Target, the HTH-type transcriptional activator RhaS from Paracoccaceae: MADFAAKLGVTPTHLTRVCKTACGFTAAELLTQHSLQRARRMLEDDGLKAVDIAKQLGFSTPAYFTRFIKTHASATPSELRNQAKAARLAAAR

Starting binder, a 116-residue nanobody: EVQLVESGGGLVQAGGSLRLSCAASGSISSVLPMGWYRQAPGKQRVVVASIFSNGRARYSNSVKGRFTISRDNAKNTVYLQMNSLKPEDTAVYYCWLLDLDLEQYWGQGTQVTVSS

Co-folded model of the target and the binder:
Amino acid sequence: MADFAAKLGVTPTHLTRVCKTACGFTAAELLTQHSLQRARRMLEDDGLKAVDIAKQLGFSTPAYFTRFIKTHASATPSELRNQAKAARLAAAR
Amino acid sequence: EVQLVESGGGLVQAGGSLRLSCAASGSISSVLPMGWYRQAPGKQRVVVASIFSNGRARYSNSVKGRFTISRDNAKNTVYLQMNSLKPEDTAVYYCWLLDLDLEQYWGQGTQVTVSS
């Protein structure tokens, strides 16, 4: 719990409250969604390479980052980048 | 600052349906889960349903099969379709969300009253 809270930048008490609020979502599920959402936002920036995003998010290798994105978004980092950019353009339209 | 605006509450006969909407606006960072809580008179606020941005949803047992949560990520809007309403569903329904910093935000609430 404390290690998850530190990775997310919050207190353990706050993380516990958040998990209760999320209707039974586990801390691991919340961490997964948090990391995925951070990755989506960073992938919108054409100037950030996937290898650098993986490093900033604390993945030990780019391969682990790619596997994470495939597992949880059913897409490659390149595909997720294209999806995020298309969604932003559609919202701006 | 994030503001949540609920709509769709009201008075309905038992067996009826209502659809709640909640739009998030303001200086919004990425939104993680969104959802609905309710508070009946004299009771504590309890979770009804929640949904992640990828569409993964969870429901309390008391509403499973009758309520459906959905969200429109482009509009940062969450919906709660409430079918087969019962007098026990009478409550103030609150929209909530978590942002990317895990800060929790609440709407002002909308009254749902189900008469027998």
């Amino acid at each position: 719990m404390a290690d998850f809270a530190a990775k997310l930048g919050v207190t353990p008490t706050h993380l516990t409250r958040v998990c209760k609020t999320a209707c039974g979502f586990t801390a691991a599920e919340l961490l997964t969604q948090h990391s995925l959402q951070r990755a989506r936002r960073m992938l919108e920036d054409d100037g950030l390479k996937a290898v650098d995003i993986a490093k900033q998010l604390g993945f030990s290798t780019p391969a682990y980052f790619t596997r994470f994105i495939k597992t949880h978004a059913s897409a490659t980092p390149s595909e997720l980048r294209n999806q995020a950019k298309a969604a932003r353009l559609a919202a701006a339209r | 600052e994030v503001q949540l605006v609920e709509s769709g509450g009201g008075l309905v006969q038992a067996g009826g349906s209502l659809r709640l909407s909640c739009a998030a606006s303001g200086s919004i960072s990425s939104v993680l889960p969104m959802g609905w809580y309710r508070q009946a008179p004299g009771k504590q606020r309890v979770v009804v349903a929640s949904i992640f941005s990828n569409g993964r949803a969870r429901y309390s047992n008391s509403v499973k099969g009758r309520f459906t949560i959905s969200r429109d990520n482009a509009k940062n809007t969450v919906y709660l379709q409430m079918n087969s309403l019962k007098p026990e569903d009478t409550a103030v329904y609150y929209c909530w969300l978590l942002d990317l910093d895990l800060e929790q935000y609440w709407g002002q609430g909308t009254q749902v009253t189900v008469s027998s």

The site comprised several target helices and a loop spanning Ala22 to Phe25. The nanobody's CDR1 lay near target His34, Gln37 and Arg41, while CDR2 covered target Phe25, Glu29, Leu30 and Gln33. CDR3 reached target Leu8, Val18 and His34, and framework residues met target Thr21 and Cys23. Numbering is sequential along each chain and follows no antibody scheme. All structures and binding effects were computed rather than measured.

Swapped into the starting design, which served as the first baseline, p.Arg56Tyr did not alter predicted binding. In CDR2, Arg56 had formed a salt bridge with target Glu29. Tyrosine hydrogen-bonded to that glutamate and also rested against target Phe25, while binder Ser53 lost its hydrogen bond to target Gln37. The positive charge appeared dispensable, but the mutation was not adopted.

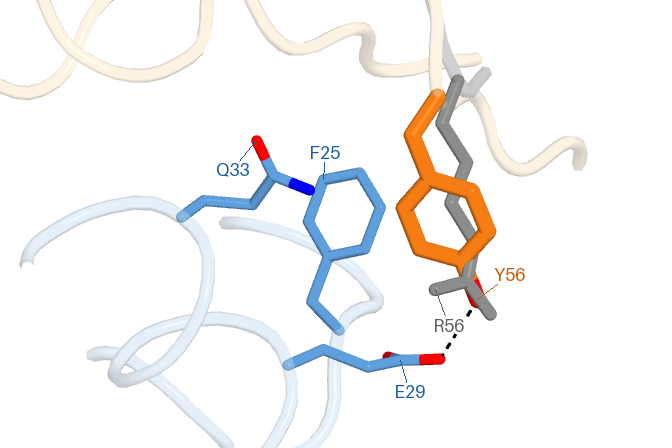
Close-up of p.Arg56Tyr, with the old side chain gray, the new one orange and target Phe25, Glu29 and Gln33 blue. Only one of the repeated predictions is pictured each time, with dashes for its possible hydrogen bonds; the discussion ignores those that don't recur across predictions.

For p.Ser30Phe with p.Leu98Gln, the prediction was weakened binding. Ser30 in CDR1 had hydrogen-bonded to target Arg41, and Leu98 in CDR3 had lain against target Val18. The variant could not be placed reliably on the target. Losing the serine hydroxyl or making a hydrophobic contact polar could each have been responsible, and both mutations were dropped.

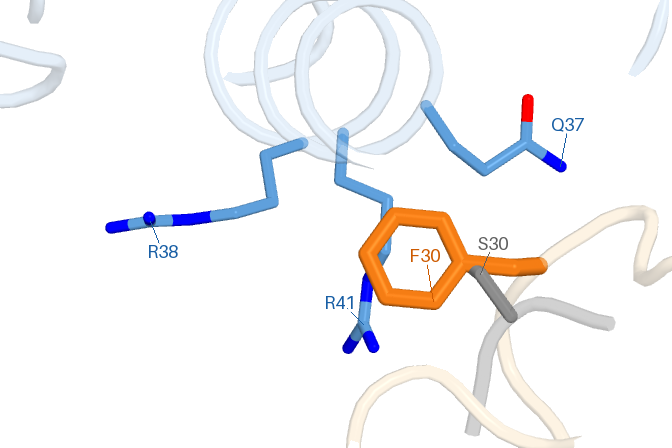
p.Ser30Phe near target Gln37, Arg38 and Arg41, with the variant overlaid on the baseline pose.

Relative to the baseline, p.Leu32Ala gave an equivalent predicted binder and was not retained. Leu32 in CDR1 had packed against target His34 and Gln37, whereas alanine only grazed the glutamine. The nanobody shifted, giving up some CDR2 contacts and bringing its Val31 against target Leu36, Gln37 and Arg40, which may have compensated for the smaller side chain.

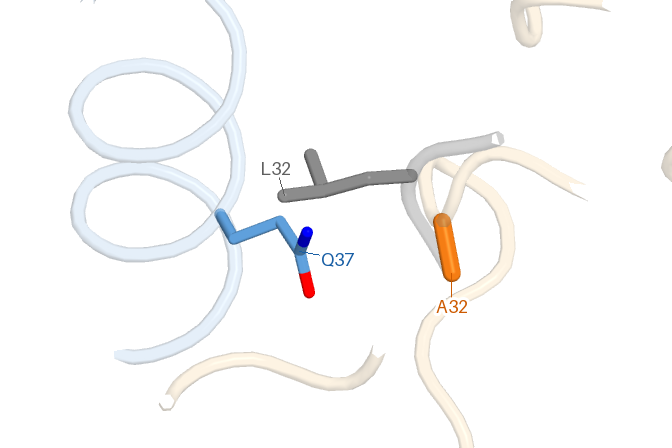
p.Leu32Ala beside target Gln37, with the baseline binder overlaid on the new pose.

Introducing p.Leu100His impaired modelled binding. Leu100 in CDR3 had contacted target His34 and Arg38 and made a backbone hydrogen bond to the former. A rigid, polar ring may fit poorly here, although no dependable pose was obtained to show this. Leucine was kept.

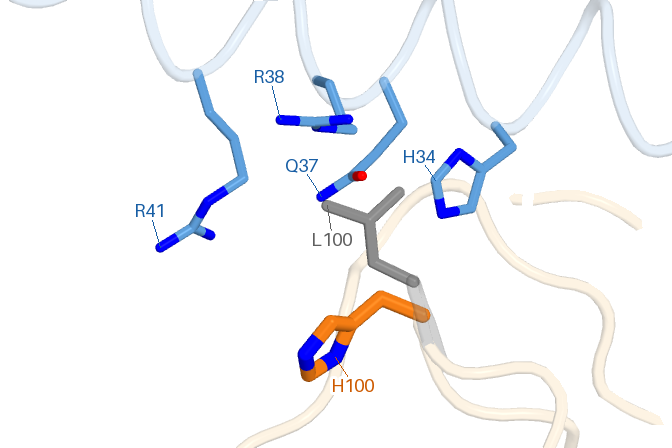
p.Leu100His with target His34, Gln37, Arg38 and Arg41.

With p.Leu32Val and p.Ser50Asp, computed binding weakened, and the pair was discarded. Binder Leu32 had contacted target His34 and Gln37, and Ser50 in CDR2 had hydrogen-bonded to the backbone of target Ala22. The variant's placement was uncertain. A carboxylate near backbone carbonyls could be unfavorable, but its effect could not be separated from that of valine.

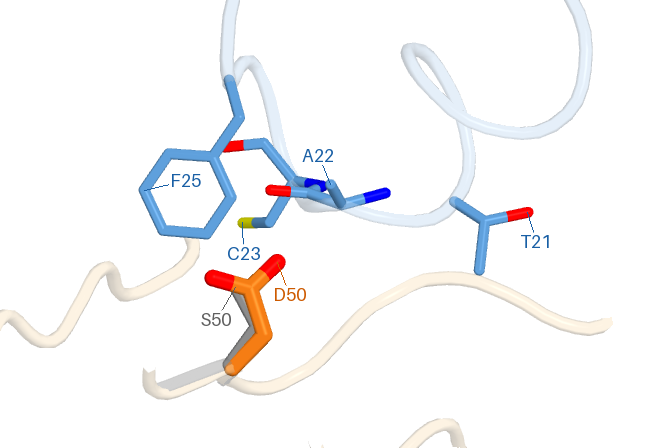
p.Ser50Asp near target Thr21, Ala22, Cys23 and Phe25, with the variant overlaid on the baseline pose.

The p.Arg58Tyr variant was predicted to bind about as well as the baseline and was not adopted. Arg58 in CDR2 had leaned on target Phe25 and paired with target Glu29. Tyrosine gave up the salt bridge but covered target Gly24 as well as Phe25, suggesting an even trade of charge pairing for packing.

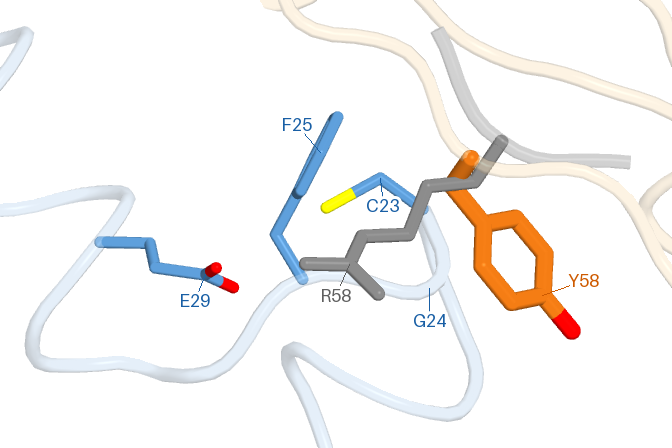
p.Arg58Tyr with target Cys23, Gly24, Phe25 and Glu29.

Placed in the baseline, p.Asn54Phe boosted predicted binding. Asn54 in CDR2 had only brushed target Gln33, whereas phenylalanine reached target Leu36, Arg40, Ala73 and Leu80. These aliphatic side chains and the arginine's hydrocarbon stem offered a nonpolar patch, and covering it with a ring probably accounted for the gain. This variant became the baseline.

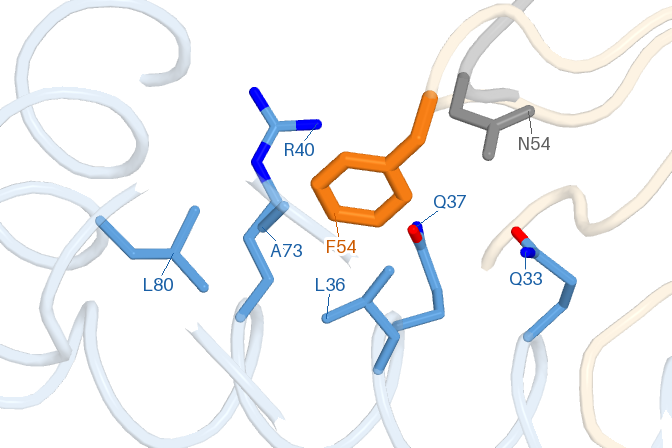
p.Asn54Phe with target Gln33, Leu36, Arg40, Ala73 and Leu80.

For p.Leu102Phe, modelled binding was essentially unchanged. Leu102 in CDR3 had sat against target Leu8 and Val10, with a backbone hydrogen bond to target His14. Phenylalanine instead met target Leu30 and His34, apparently exchanging one set of contacts for another of similar value. The baseline kept leucine.

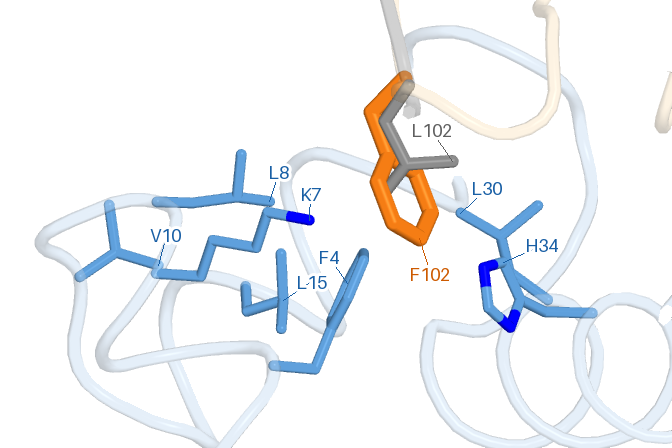
p.Leu102Phe with target Leu8, Val10, Leu30 and His34.

Relative to the baseline, p.Pro33Leu made the nanobody a better predicted binder and was carried forward. Pro33 in CDR1 had made no consistent contact, but leucine reached the ring of target Phe25. Binder Leu32 and Ser53 lost contacts with target Gln37, so the added hydrophobic packing, or release of proline's backbone constraint, presumably outweighed those losses.

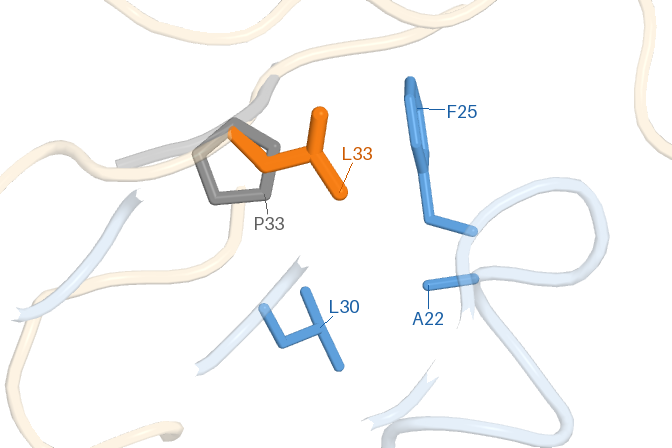
p.Pro33Leu with target Ala22, Phe25 and Leu30.

Swapped into this baseline, p.Leu102Ile did not appreciably alter computed binding and was set aside. Isoleucine preserved leucine's contacts with target Leu8 and Val10 and the backbone hydrogen bond to target His14. It added packing against target His14 and Val18, which seemingly contributed little by itself.

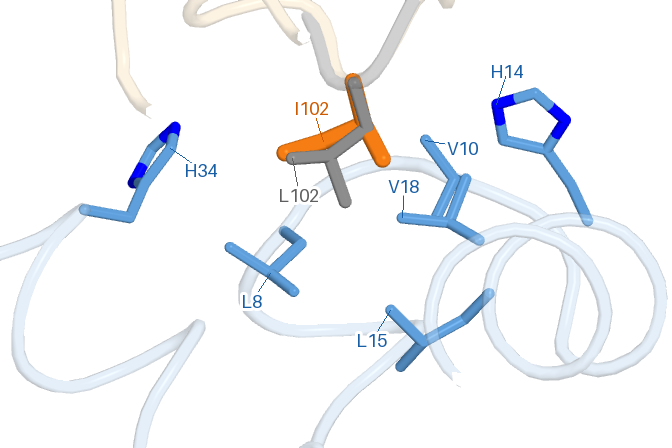
p.Leu102Ile with target Leu8, Val10, His14 and Val18.

For p.Ser29Arg with p.Leu33Arg, predicted binding weakened, and neither was kept. Ser29 in CDR1 had touched target Arg41, so arginine brought two positive charges together. Binder Arg33 still contacted target Phe25, but carried a charge to a surface that leucine had matched in hydrophobicity, and binder Phe52 lost contact with target Leu30. Either mutation could have caused the decline.

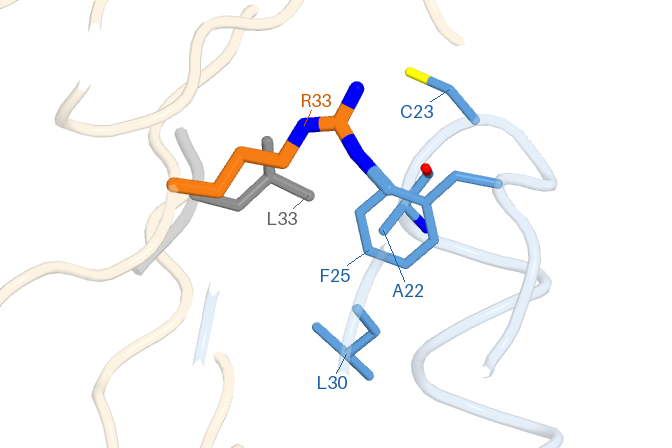
p.Leu33Arg with target Ala22, Cys23, Phe25 and Leu30.

Together, p.Val31Thr and p.Leu32Asn gave a poorer predicted binder and were discarded. Binder residue 31 scarcely reached target Gln37 in either form. Asparagine only skimmed target Gln33 and His34, against which leucine had packed, although binder Ser53 regained its hydrogen bond to target Gln37. The lost packing was a plausible cause, but the mutations were not tested separately.

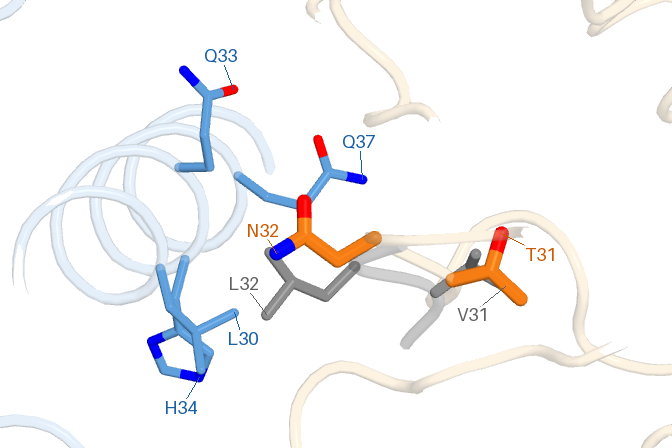
p.Val31Thr and p.Leu32Asn with target Leu30, Gln33, His34 and Gln37.

Introducing p.Trp96Phe left modelled binding about the same. Trp96 in CDR3 had covered target Thr21 and Ala22, whereas the smaller ring made only marginal contact with the alanine. The full bulk of the indole therefore seemed unnecessary, although tryptophan stayed in the baseline.

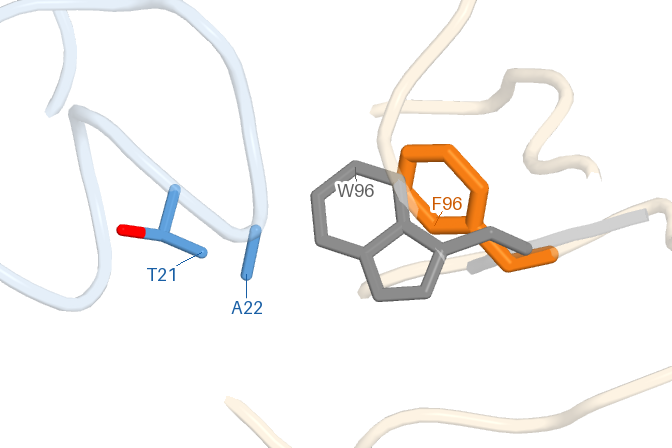
p.Trp96Phe with target Thr21 and Ala22.

With p.Phe52Tyr and p.Leu102Ser, computed binding weakened greatly, and no reliable pose emerged. Phe52 in CDR2 had nestled among target Phe25, Leu30 and Gln33, and binder Leu102 had covered target Leu8 and Val10. Each mutation put a hydroxyl into a largely nonpolar contact, and serine also removed bulk, so either or both may have been costly. Both were rejected.

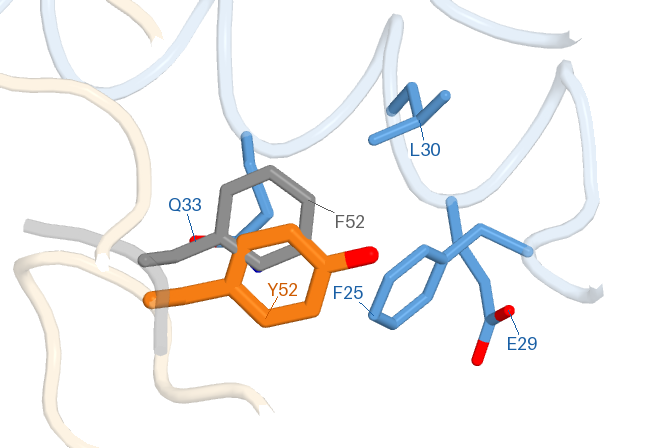
p.Phe52Tyr with target Phe25, Glu29, Leu30 and Gln33.

Compared with the baseline, p.Arg56Glu gave an equivalent predicted binder and was not retained. Glutamate kept arginine's contact with target Phe25 but replaced the salt bridge to target Glu29 with neighboring negative charges. As with tyrosine at this position, the result suggested that charge mattered little here.

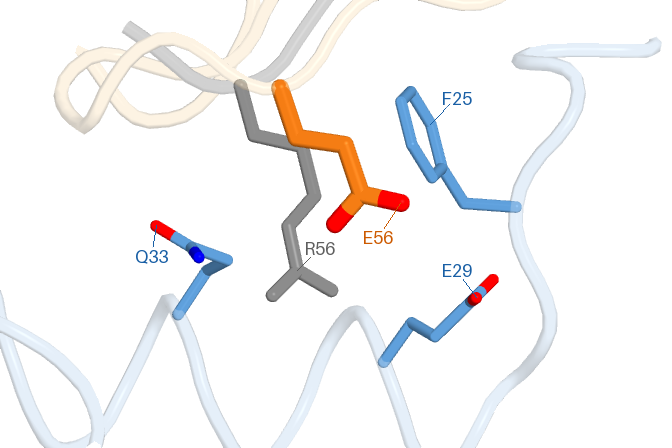
p.Arg56Glu with target Phe25, Glu29 and Gln33.

Swapped in together, p.Leu100Met and p.Leu102Ile boosted predicted binding, and both entered the baseline. Methionine kept leucine's packing against target His34 and Gln37 and the backbone hydrogen bond to the histidine. Isoleucine again added packing against target His14 and Val18, and binder Ser53 recovered its hydrogen bond to target Gln37. Because p.Leu102Ile alone had been neutral, the gain appeared to require methionine, alone or in concert with isoleucine. Its flexible chain may have fitted the helix better, although its contact partners were unchanged.

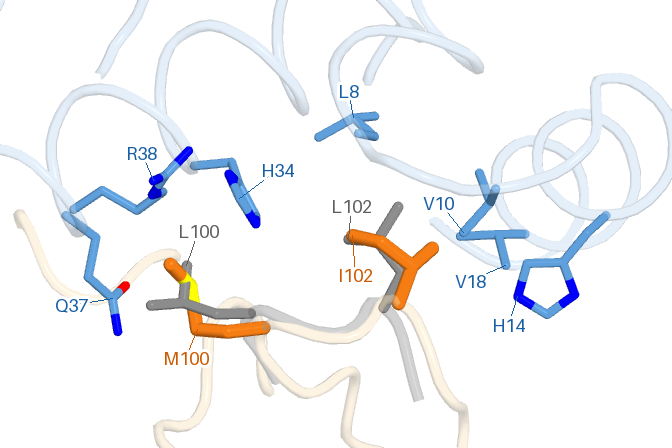
p.Leu100Met and p.Leu102Ile with target Leu8, Val10, His14, Val18, His34 and Gln37.

For p.Leu32Glu with p.Tyr59Arg, the prediction was much weaker binding, and the pair was dropped. Glutamate hydrogen-bonded to target His34 but lacked leucine's packing against target Gln33, and binder Met100 lost its backbone hydrogen bond to that histidine. Residue 59 in CDR2 made no consistent target contact in either form. This pointed toward glutamate, without excluding an indirect effect of arginine.

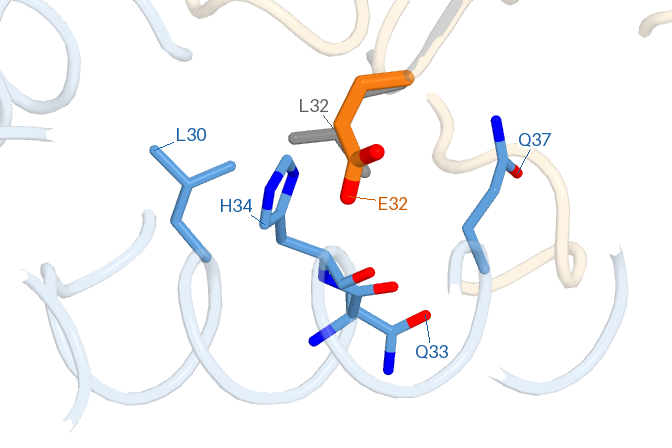
p.Leu32Glu with target Leu30, Gln33, His34 and Gln37.

Relative to the baseline, p.Ser50Gly produced a better predicted binder and was adopted. Both serine and glycine lay at the edge of contact with target Cys23 and Phe25, so direct contacts did not explain the gain. Removing the side chain may have let neighboring residues settle differently. Binder Tyr37 gained a hydrogen bond to the backbone of target Cys23, and binder Trp96 and Leu98 reached target Cys23 and Leu30, respectively, although binder Arg58 and Gln104 gave up contacts.

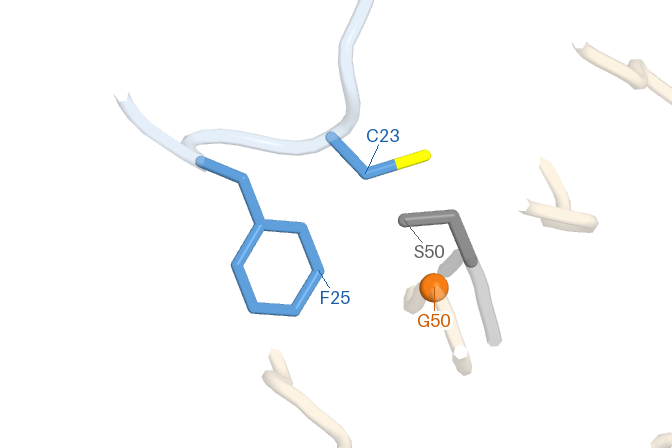
p.Ser50Gly with target Cys23 and Phe25.

Introducing p.Leu32Thr severely impaired modelled binding, and leucine was kept. Threonine exchanged leucine's packing against target Gln33 and His34 for a hydrogen bond to target Gln37. Neither this bond nor new ones from binder Ser30 and Arg58 appeared to make up for the lost nonpolar contact.

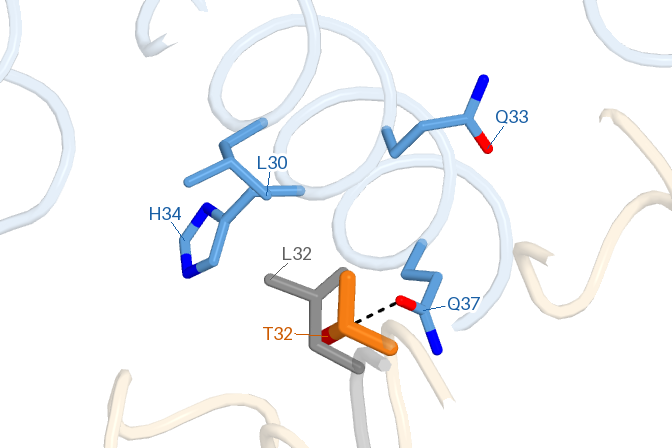
p.Leu32Thr with target Leu30, Gln33, His34 and Gln37.

The best design overall carried p.Pro33Leu, p.Ser50Gly, p.Asn54Phe, p.Leu100Met and p.Leu102Ile. It had a confidently modelled interface and was predicted to bind far better than the starting nanobody.

Final sequence: EVQLVESGGGLVQAGGSLRLSCAASGSISSVLLMGWYRQAPGKQRVVVAGIFSFGRARYSNSVKGRFTISRDNAKNTVYLQMNSLKPEDTAVYYCWLLDMDIEQYWGQGTQVTVSS

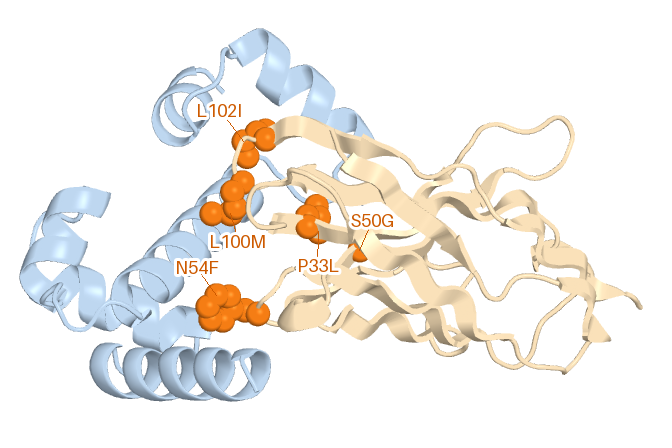
The final complex, with the target pale blue, the binder pale orange and side chains that differ from the start as orange spheres.

Taken together, the predictions favored broad nonpolar coverage of this target. At the binder's interface, that meant an aromatic ring at position 54 for the patch around target Leu36 and Leu80, leucine at 33 against target Phe25, and leucine at 32 against target Gln33 and His34. They also favored glycine at binder position 50 beside the target loop, and Met100 paired with Ile102 in CDR3, where position 102 tolerated several large hydrophobic residues. Binder Phe52 and Leu98 seemed worth preserving, although each was changed only alongside another mutation. Salt bridges to target Glu29 were individually dispensable, and binder Trp96 could be made smaller. The predictions most clearly disfavored polar residues at binder position 32, even when these added hydrogen bonds, whereas alanine was tolerated with a shift in pose. They also disfavored histidine at binder position 100 and, less certainly, charged residues at 29, 33 or 50 and added polarity at 52, 98 or 102.